Designing a minibinder against a DUF2383 domain-containing protein

The target is a DUF2383 domain-containing protein: MNTHQSNEVNHISDIIQVMNSGIDFYEKAQQNVKDPAVAALFQRMIDARKVTVERLQPFAVNEQGEREDGSSFAVEARRAYTALITKFSSNNDDTYIKELEEVEDKTLEEIKDAMKKPQPADCEAVLAKALLTMQSCHAEMSRMKKQ

The starting binder is: SEEDEEEEKEDREILEIMELLIRVLRRMLRAYRVRIVERDEEGNVVRIELIPGEGADPELYDFLLDFLIDVRNLFRRIRRFLEERARERAARRR

Predicted starting complex, target first:
């Protein structure tokens, strides 16, 4: 139930930063995994994030006056950490799946945080759709992680 | 040798990624001071303290608290590995 209505857009650029960094991370990981099913999974995650980011960008323009093309330092740090541990890992596919599932958790957290804040009605509708899309992405990653 | 050159290239790549991670962490930690509070018997960091300064982002606090322990301990293991590999490479050249 959404009881928060506002003309001001809040927290949208933060979501986009996490999503942009996630796209970069998935693209790098996709190049380094061995299982074609994992690579295809990562492509679906990339595609879903790109679509969602484009739907959110008009609200980032409302929020800050321009599109959000920046990155999340937390996700970038995790990407660099993952690159290090894969140099020493016997199963890089599992390592990437595990670390990217954490990025999916962060993405959901940011969307949920934004939905708790006052937002314009059209922004709330896009956030609700983004939440459903990213929940589906998270469920897919969680199923692959358990395999 | 070709094997030594490939090994040195891999070691440089590892160091470059470590430097990248340090740069990102330095930016996130600009408003914090880090103190190691506890180590285990093997010397691994198990607990740290983050002391926030002016402008510290409280949402970064929880992320940093756990992540820095992992990074510090990983860096320690990688440093030992690289030093040993460099010694072995030097011994092979003699």
């Amino acid at each position: 139930m959404n009881t928060h209505q506002s003309n001001e857009v809040n927290h949208i650029s933060d979501i986009i930063q996490v999503m942009n960094s996630g796209i970069d991370f998935y693209e790098k990981a996709q190049q380094n995994v061995k299982d074609p099913a994992v690579a295809a999974l990562f492509q679906r995650m990339i595609d879903a994030r790109k679509v969602t980011v484009e739907r959110l960008q008009p609200f980032a323009v409302n929020e800050q006056g321009e599109r959000e093309d920046g990155s999340s330092f937390a996700v970038e740090a995790r990407r660099a950490y993952t690159a290090l541990i894969t140099k020493f890992s016997s199963n890089n596919d599992d390592t990437y799946i595990k670390e990217l599932e954490e990025v999916e958790d962060k993405t959901l957290e940011e969307i949920k945080d934004a939905m708790k804040k006052p937002q314009p009605a059209d922004c709330e509708a896009v956030l609700a759709k983004a939440l459903l899309t990213m929940q589906s992405c998270h469920a897919e990653m969680s199923r692959m992680k358990k395999q | 040798s070709e094997e030594d050159e490939e090994e040195e290239k891999e070691d440089r790549e590892i160091l470059e990624i470590m430097e990248l991670l340090i740069r990102v962490l330095r930016r996130m930690l600009r408003a914090y001071r880090v103190r190691i509070v506890e180590r285990d018997e093997e010397g691994n960091v198990v607990r740290i303290e983050l002391i926030p300064g002016e402008g510290a982002d409280p949402e970064l606090y929880d992320f940093l608290l756990d992540f820095l322990i992992d990074v510090r301990n990983l860096f320690r293991r990688i440093r030992r590995f690289l030093e040993e590999r460099a010694r072995e490479r030097a011994a092979r050249r003699r």

All structures and binding effects described here come from computation, not from measurement.

The starting binder is our first template, the design each mutant is built from and compared with. What happens when it takes Met18Ile and Met28Tyr in helix 1 and Leu74Tyr in helix 2?

Result: Predicted affinity falls sharply. In the template, Met18 touches target Leu84, Met28 meets target Phe73 and Ala74, and Leu74 lies against target Tyr81, Leu84 and Ile85. The mutant cannot be placed reliably. Bulky tyrosines may crowd this hydrophobic surface, but no single substitution can be blamed.

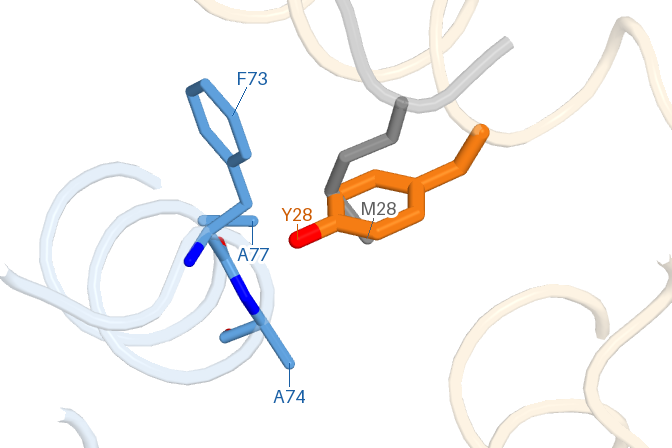
Met28Tyr, with the old side chain gray, the new one orange, and target Phe73, Ala74 and Ala77 blue. In every panel, a dashed line is a polar contact in that particular model; the discussion ignores those that don't recur across predictions.

What does reversing a charge in helix 1 with Arg23Asp do?

Result: The predicted effect is negative. Arg23 has no stable target contact and the mutant's position is uncertain, so contacts offer no explanation. Aspartate may weaken the helix.

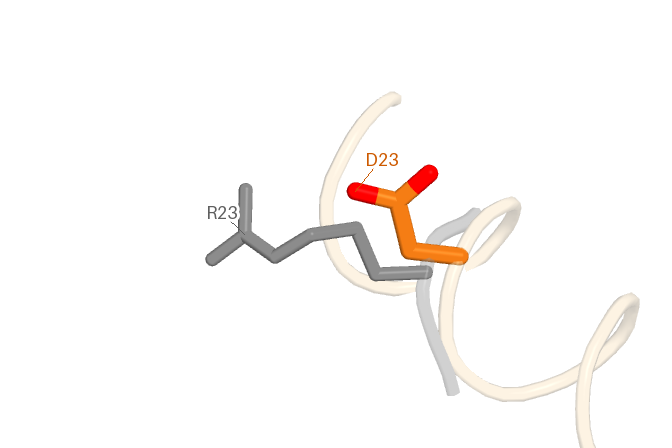
Arg23Asp, with no target residue near enough to draw.

How do the loop substitutions Glu42Asp and Arg94Gln fare alongside Ile78Arg in helix 2?

Result: This mutant scores far below the template and has no dependable binding geometry. Of the replaced residues, only Ile78 steadily engages the target, at Leu84 and Phe88. A charge in that nonpolar patch is the likeliest cause, though it is not tested alone.

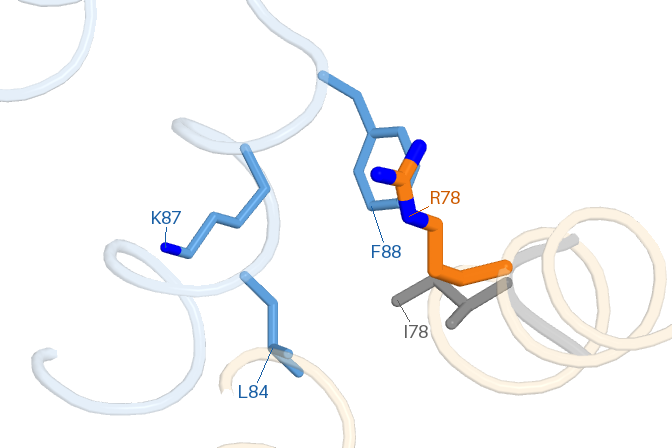
Ile78Arg, overlaid on the template's pose, near target Leu84, Lys87 and Phe88.

What follows from shortening a helix 1 side chain with Ile17Ala?

Result: The substitution is predicted to impair binding. Ile17 covers target Ala80, Ala83 and Leu84, a span alanine probably cannot fill, and the mutant's placement is unclear.

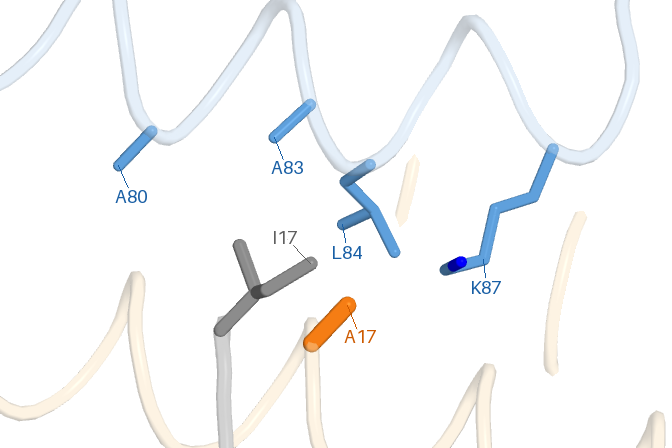
Ile17Ala beside target Ala80, Ala83, Leu84 and Lys87.

How does the binder respond to Phe63Trp in helix 2?

Result: Predicted affinity rises, and this mutant becomes the template. Phe63 contacts target Ala74 and Ala77, whereas Trp63 contacts target Ala74 and Arg78. The broader ring may offer the long arginine side chain more surface. Binder Glu59 also loses its close approach to the similarly charged target Glu110.

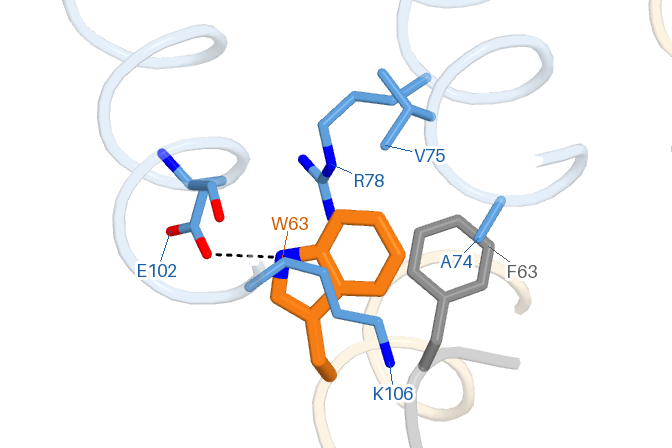
Phe63Trp, with the old binder overlaid on the new pose, near target Ala74, Arg78 and Lys106.

Does Glu59Arg, a charge reversal in helix 2, make a difference?

Result: Predicted binding is essentially unchanged, and the template keeps Glu59. That glutamate sits near target Asp113, another negative charge. Arginine forms salt bridges with target Glu110 and Asp113 but approaches the positive target Lys106, so attraction and repulsion may cancel.

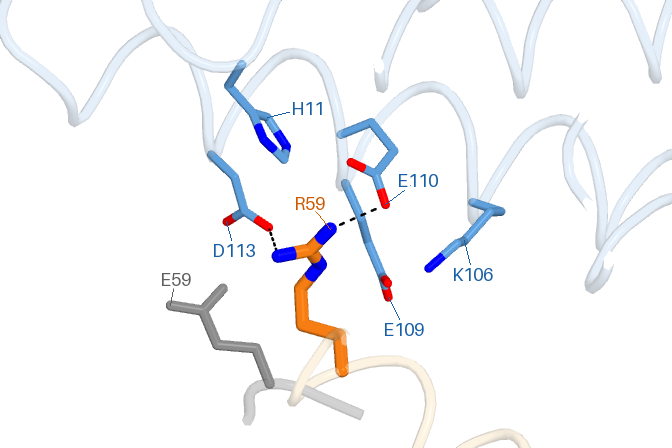
Glu59Arg, with the old binder overlaid on the new pose, near target Lys106, Glu110 and Asp113.

What is the effect of Phe75Ser in helix 2?

Result: The predicted effect is strongly negative. Phe75 rests on target Leu84, and with serine no convincing complex emerges. A small polar group probably leaves a gap in the hydrophobic packing.

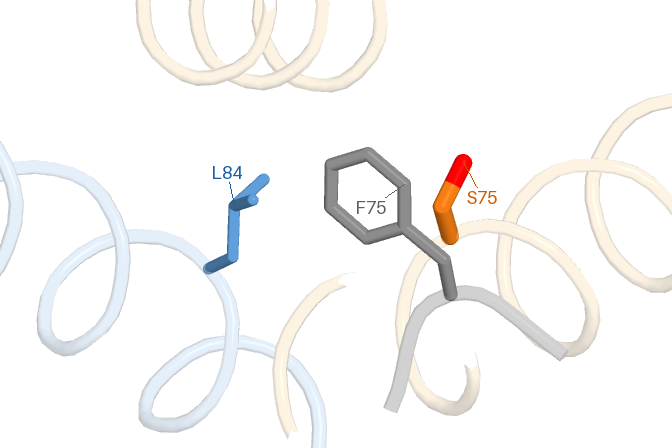
Phe75Ser next to target Leu84.

What if Ile17Leu moves a side-chain branch in helix 1?

Result: The mutant scores below the template. Leucine retains target Ala83 and Leu84 but trades target Ala80 for Lys87. Since alanine also falls short here, isoleucine's shape seems to matter along with its size.

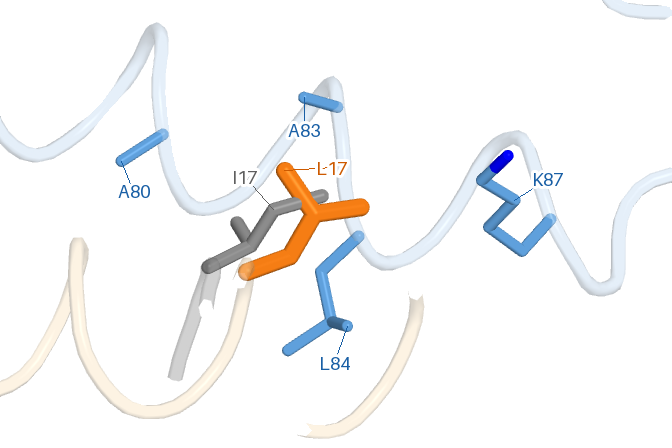
Ile17Leu among target Ala80, Ala83, Leu84 and Lys87.

How does Phe67Val in helix 2 compare?

Result: Predicted affinity falls steeply. Phe67 reaches across target Ala77, Arg78 and Tyr81, while the valine mutant has no well-defined placement. Valine presumably lacks the reach and flat face to replace the ring.

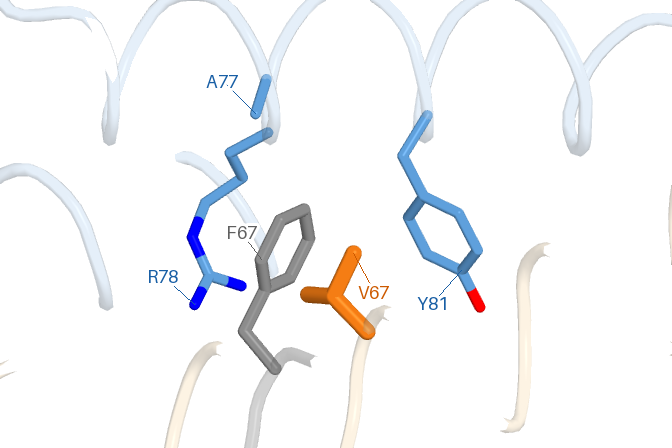
Phe67Val facing target Ala77, Arg78 and Tyr81.

What comes of combining Met28Gly in helix 1, Arg47Ala in strand 2 and Trp63Phe in helix 2?

Result: Together they are predicted to impair binding. Gly28 loses target Ala74 and only grazes target Phe73, while Phe63 keeps target Ala74 but loses Arg78. Position 47 has no lasting target contact in either form. Binder Arg27 gains a salt bridge to target Glu76, apparently too little to compensate. This mutant cannot separate the individual effects.

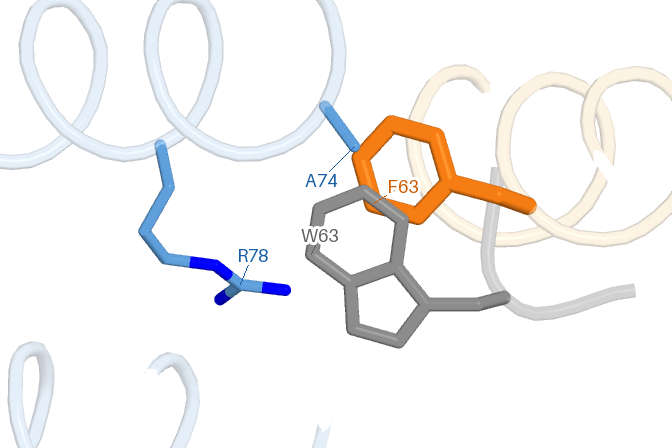
Trp63Phe, with the old binder overlaid on the new pose, near target Ala74 and Arg78.

Where does Ile14His in helix 1 leave the design?

Result: It scores far below the template. Ile14 nestles against target Lys87 and Phe88, and the mutant's arrangement is unresolved. The more polar histidine may be a poor partner for the lysine's carbon chain and the aromatic ring.

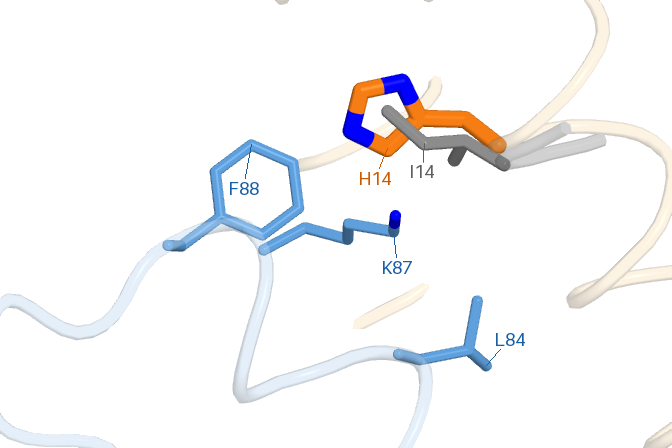
Ile14His near target Leu84, Lys87 and Phe88.

And Leu25His, farther along the same helix?

Result: Predicted affinity falls a long way, and no trustworthy complex is found. Leu25 only brushes target Ala77, which hardly explains so large an effect. Histidine might disturb the binder's own packing.

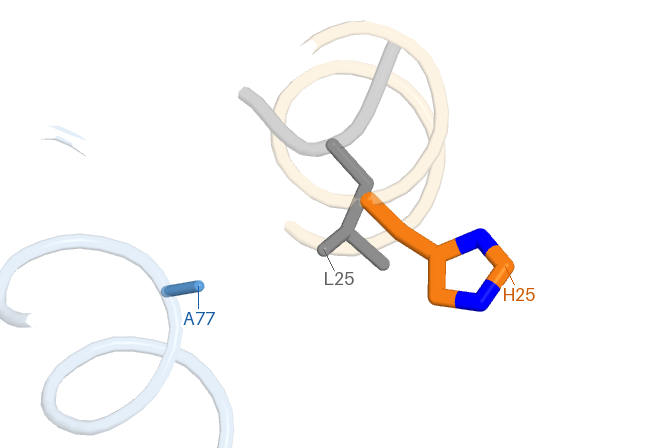
Leu25His beside target Ala77.

What happens with Leu20Met in helix 1 plus Trp63Met and Val71Ile in helix 2?

Result: The combination is predicted to impair binding severely. In the template, Leu20 skims target Ala80, Trp63 meets target Ala74 and Arg78, and Val71 touches target Tyr81. The mutant's contacts cannot be assigned with confidence. Losing the tryptophan ring is a plausible cause, but the other substitutions may contribute.

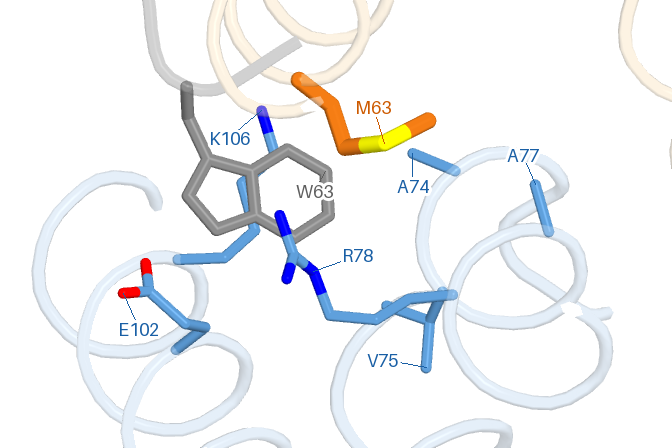
Trp63Met, overlaid on the template's pose, near target Ala74, Arg78 and Lys106.

What happens with Leu20Val in helix 1 plus Glu59Arg and Arg72Ile in helix 2?

Result: The predicted effect is positive, and all three enter the template. Position 20 still skims target Ala80, and position 72 has no steady target partner before or after. Arg59 replaces the repulsion near target Asp113 with a salt bridge to target Asp14. That looks favorable, but Glu59Arg alone is neutral, so the credit belongs to the combination.

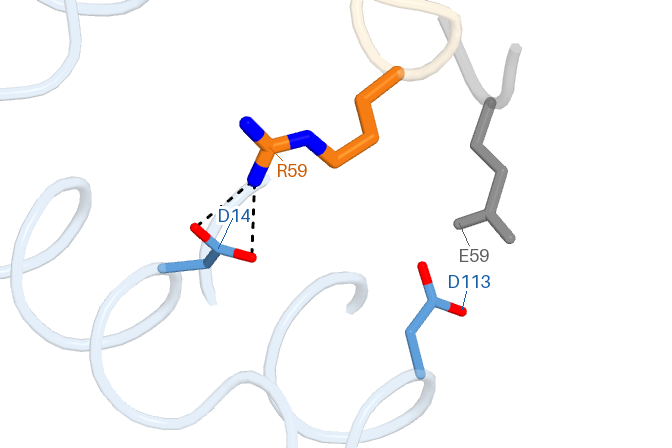
Glu59Arg with target Asp14 and Asp113.

What does Met28Gly in helix 1 do by itself?

Result: It is predicted to improve binding and is carried forward. Methionine contacts target Phe73 and Ala74, whereas glycine scarcely reaches Phe73. Binder Arg27 also leaves that ring, but binder Leu29 and Leu64 now pack against it, and binder Leu25 settles on target Ala77. Removing the side chain may let these leucines draw closer.

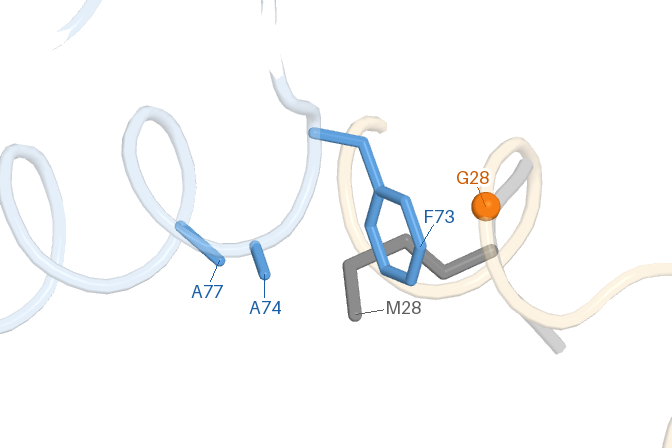
Met28Gly near target Phe73, Ala74 and Ala77.

How do Ile17Val, Leu25Val and Leu29Tyr, all in helix 1, work together?

Result: The mutant scores far below the template. Val17 keeps target Ala83 and Leu84 but loses target Lys87, which binder Ile14 also releases. Val25 no longer holds target Ala77, nor Tyr29 target Phe73. The valines may be too short and the tyrosine too bulky, though their shares are unknown.

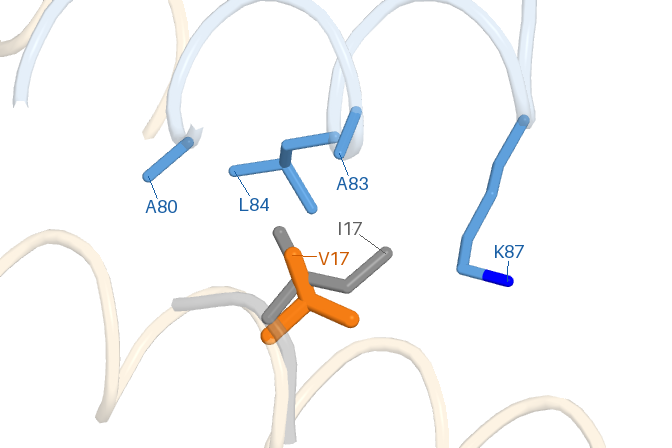
Ile17Val alongside target Ala80, Ala83, Leu84 and Lys87.

What does Trp63Phe in helix 2 do by itself?

Result: Predicted affinity falls, so Trp63 stays. Tryptophan here contacts target Ala74, Arg78 and Lys106, while phenylalanine contacts target Phe73, Ala74 and Ala77. Binder Leu25, Leu29 and Arg59 lose their packing against target Ala77, Phe73 and His11, respectively. This suggests that Trp63Phe also held back the earlier combination containing Met28Gly.

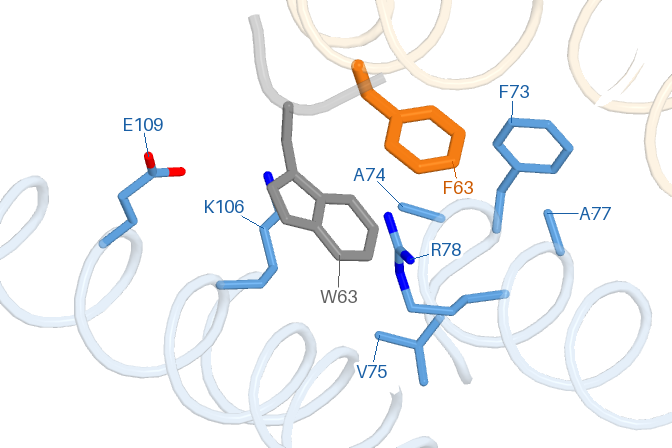
Trp63Phe among target Phe73, Ala74, Ala77, Arg78 and Lys106.

The best design carries Leu20Val, Met28Gly, Glu59Arg, Phe63Trp and Arg72Ile. It scores far above the starting binder and has a confidently predicted interface: SEEDEEEEKEDREILEIMEVLIRVLRRGLRAYRVRIVERDEEGNVVRIELIPGEGADPRLYDWLLDFLIDVINLFRRIRRFLEERARERAARRR

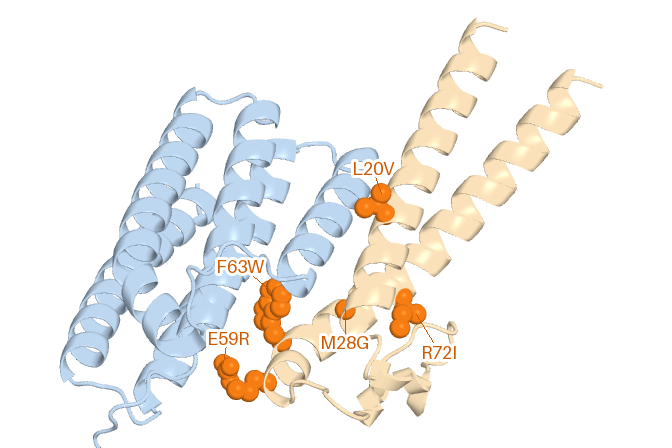
The final complex, with the target pale blue, the binder pale orange and side chains that differ from the start as orange spheres.

For this target, the predictions favor a hydrophobic pair of helices covering the stretch from target Phe73 to Phe88. Binder Ile14, Ile17, Met18, Leu74, Phe75, Ile78 and Phe81 supply sizable nonpolar side chains around target Leu84 and Phe88, while binder Glu13 forms a salt bridge with target Lys87. In the middle, binder Leu21, Val71 and the aromatic Phe67 meet target Tyr81.

At the other end, the predictions prefer tryptophan at binder position 63, against target Arg78, and glycine at position 28, with leucines packing on target Phe73 and Ala77. Binder Arg59 hydrogen-bonds to target His11 in the final model, but its partners vary and it shows no predicted benefit alone. The changes to avoid are shrinking or reshaping binder Ile17, removing the rings of Phe67 or Phe75, putting aspartate at position 23, and introducing polar side chains at positions 14, 25 or, less certainly, 78.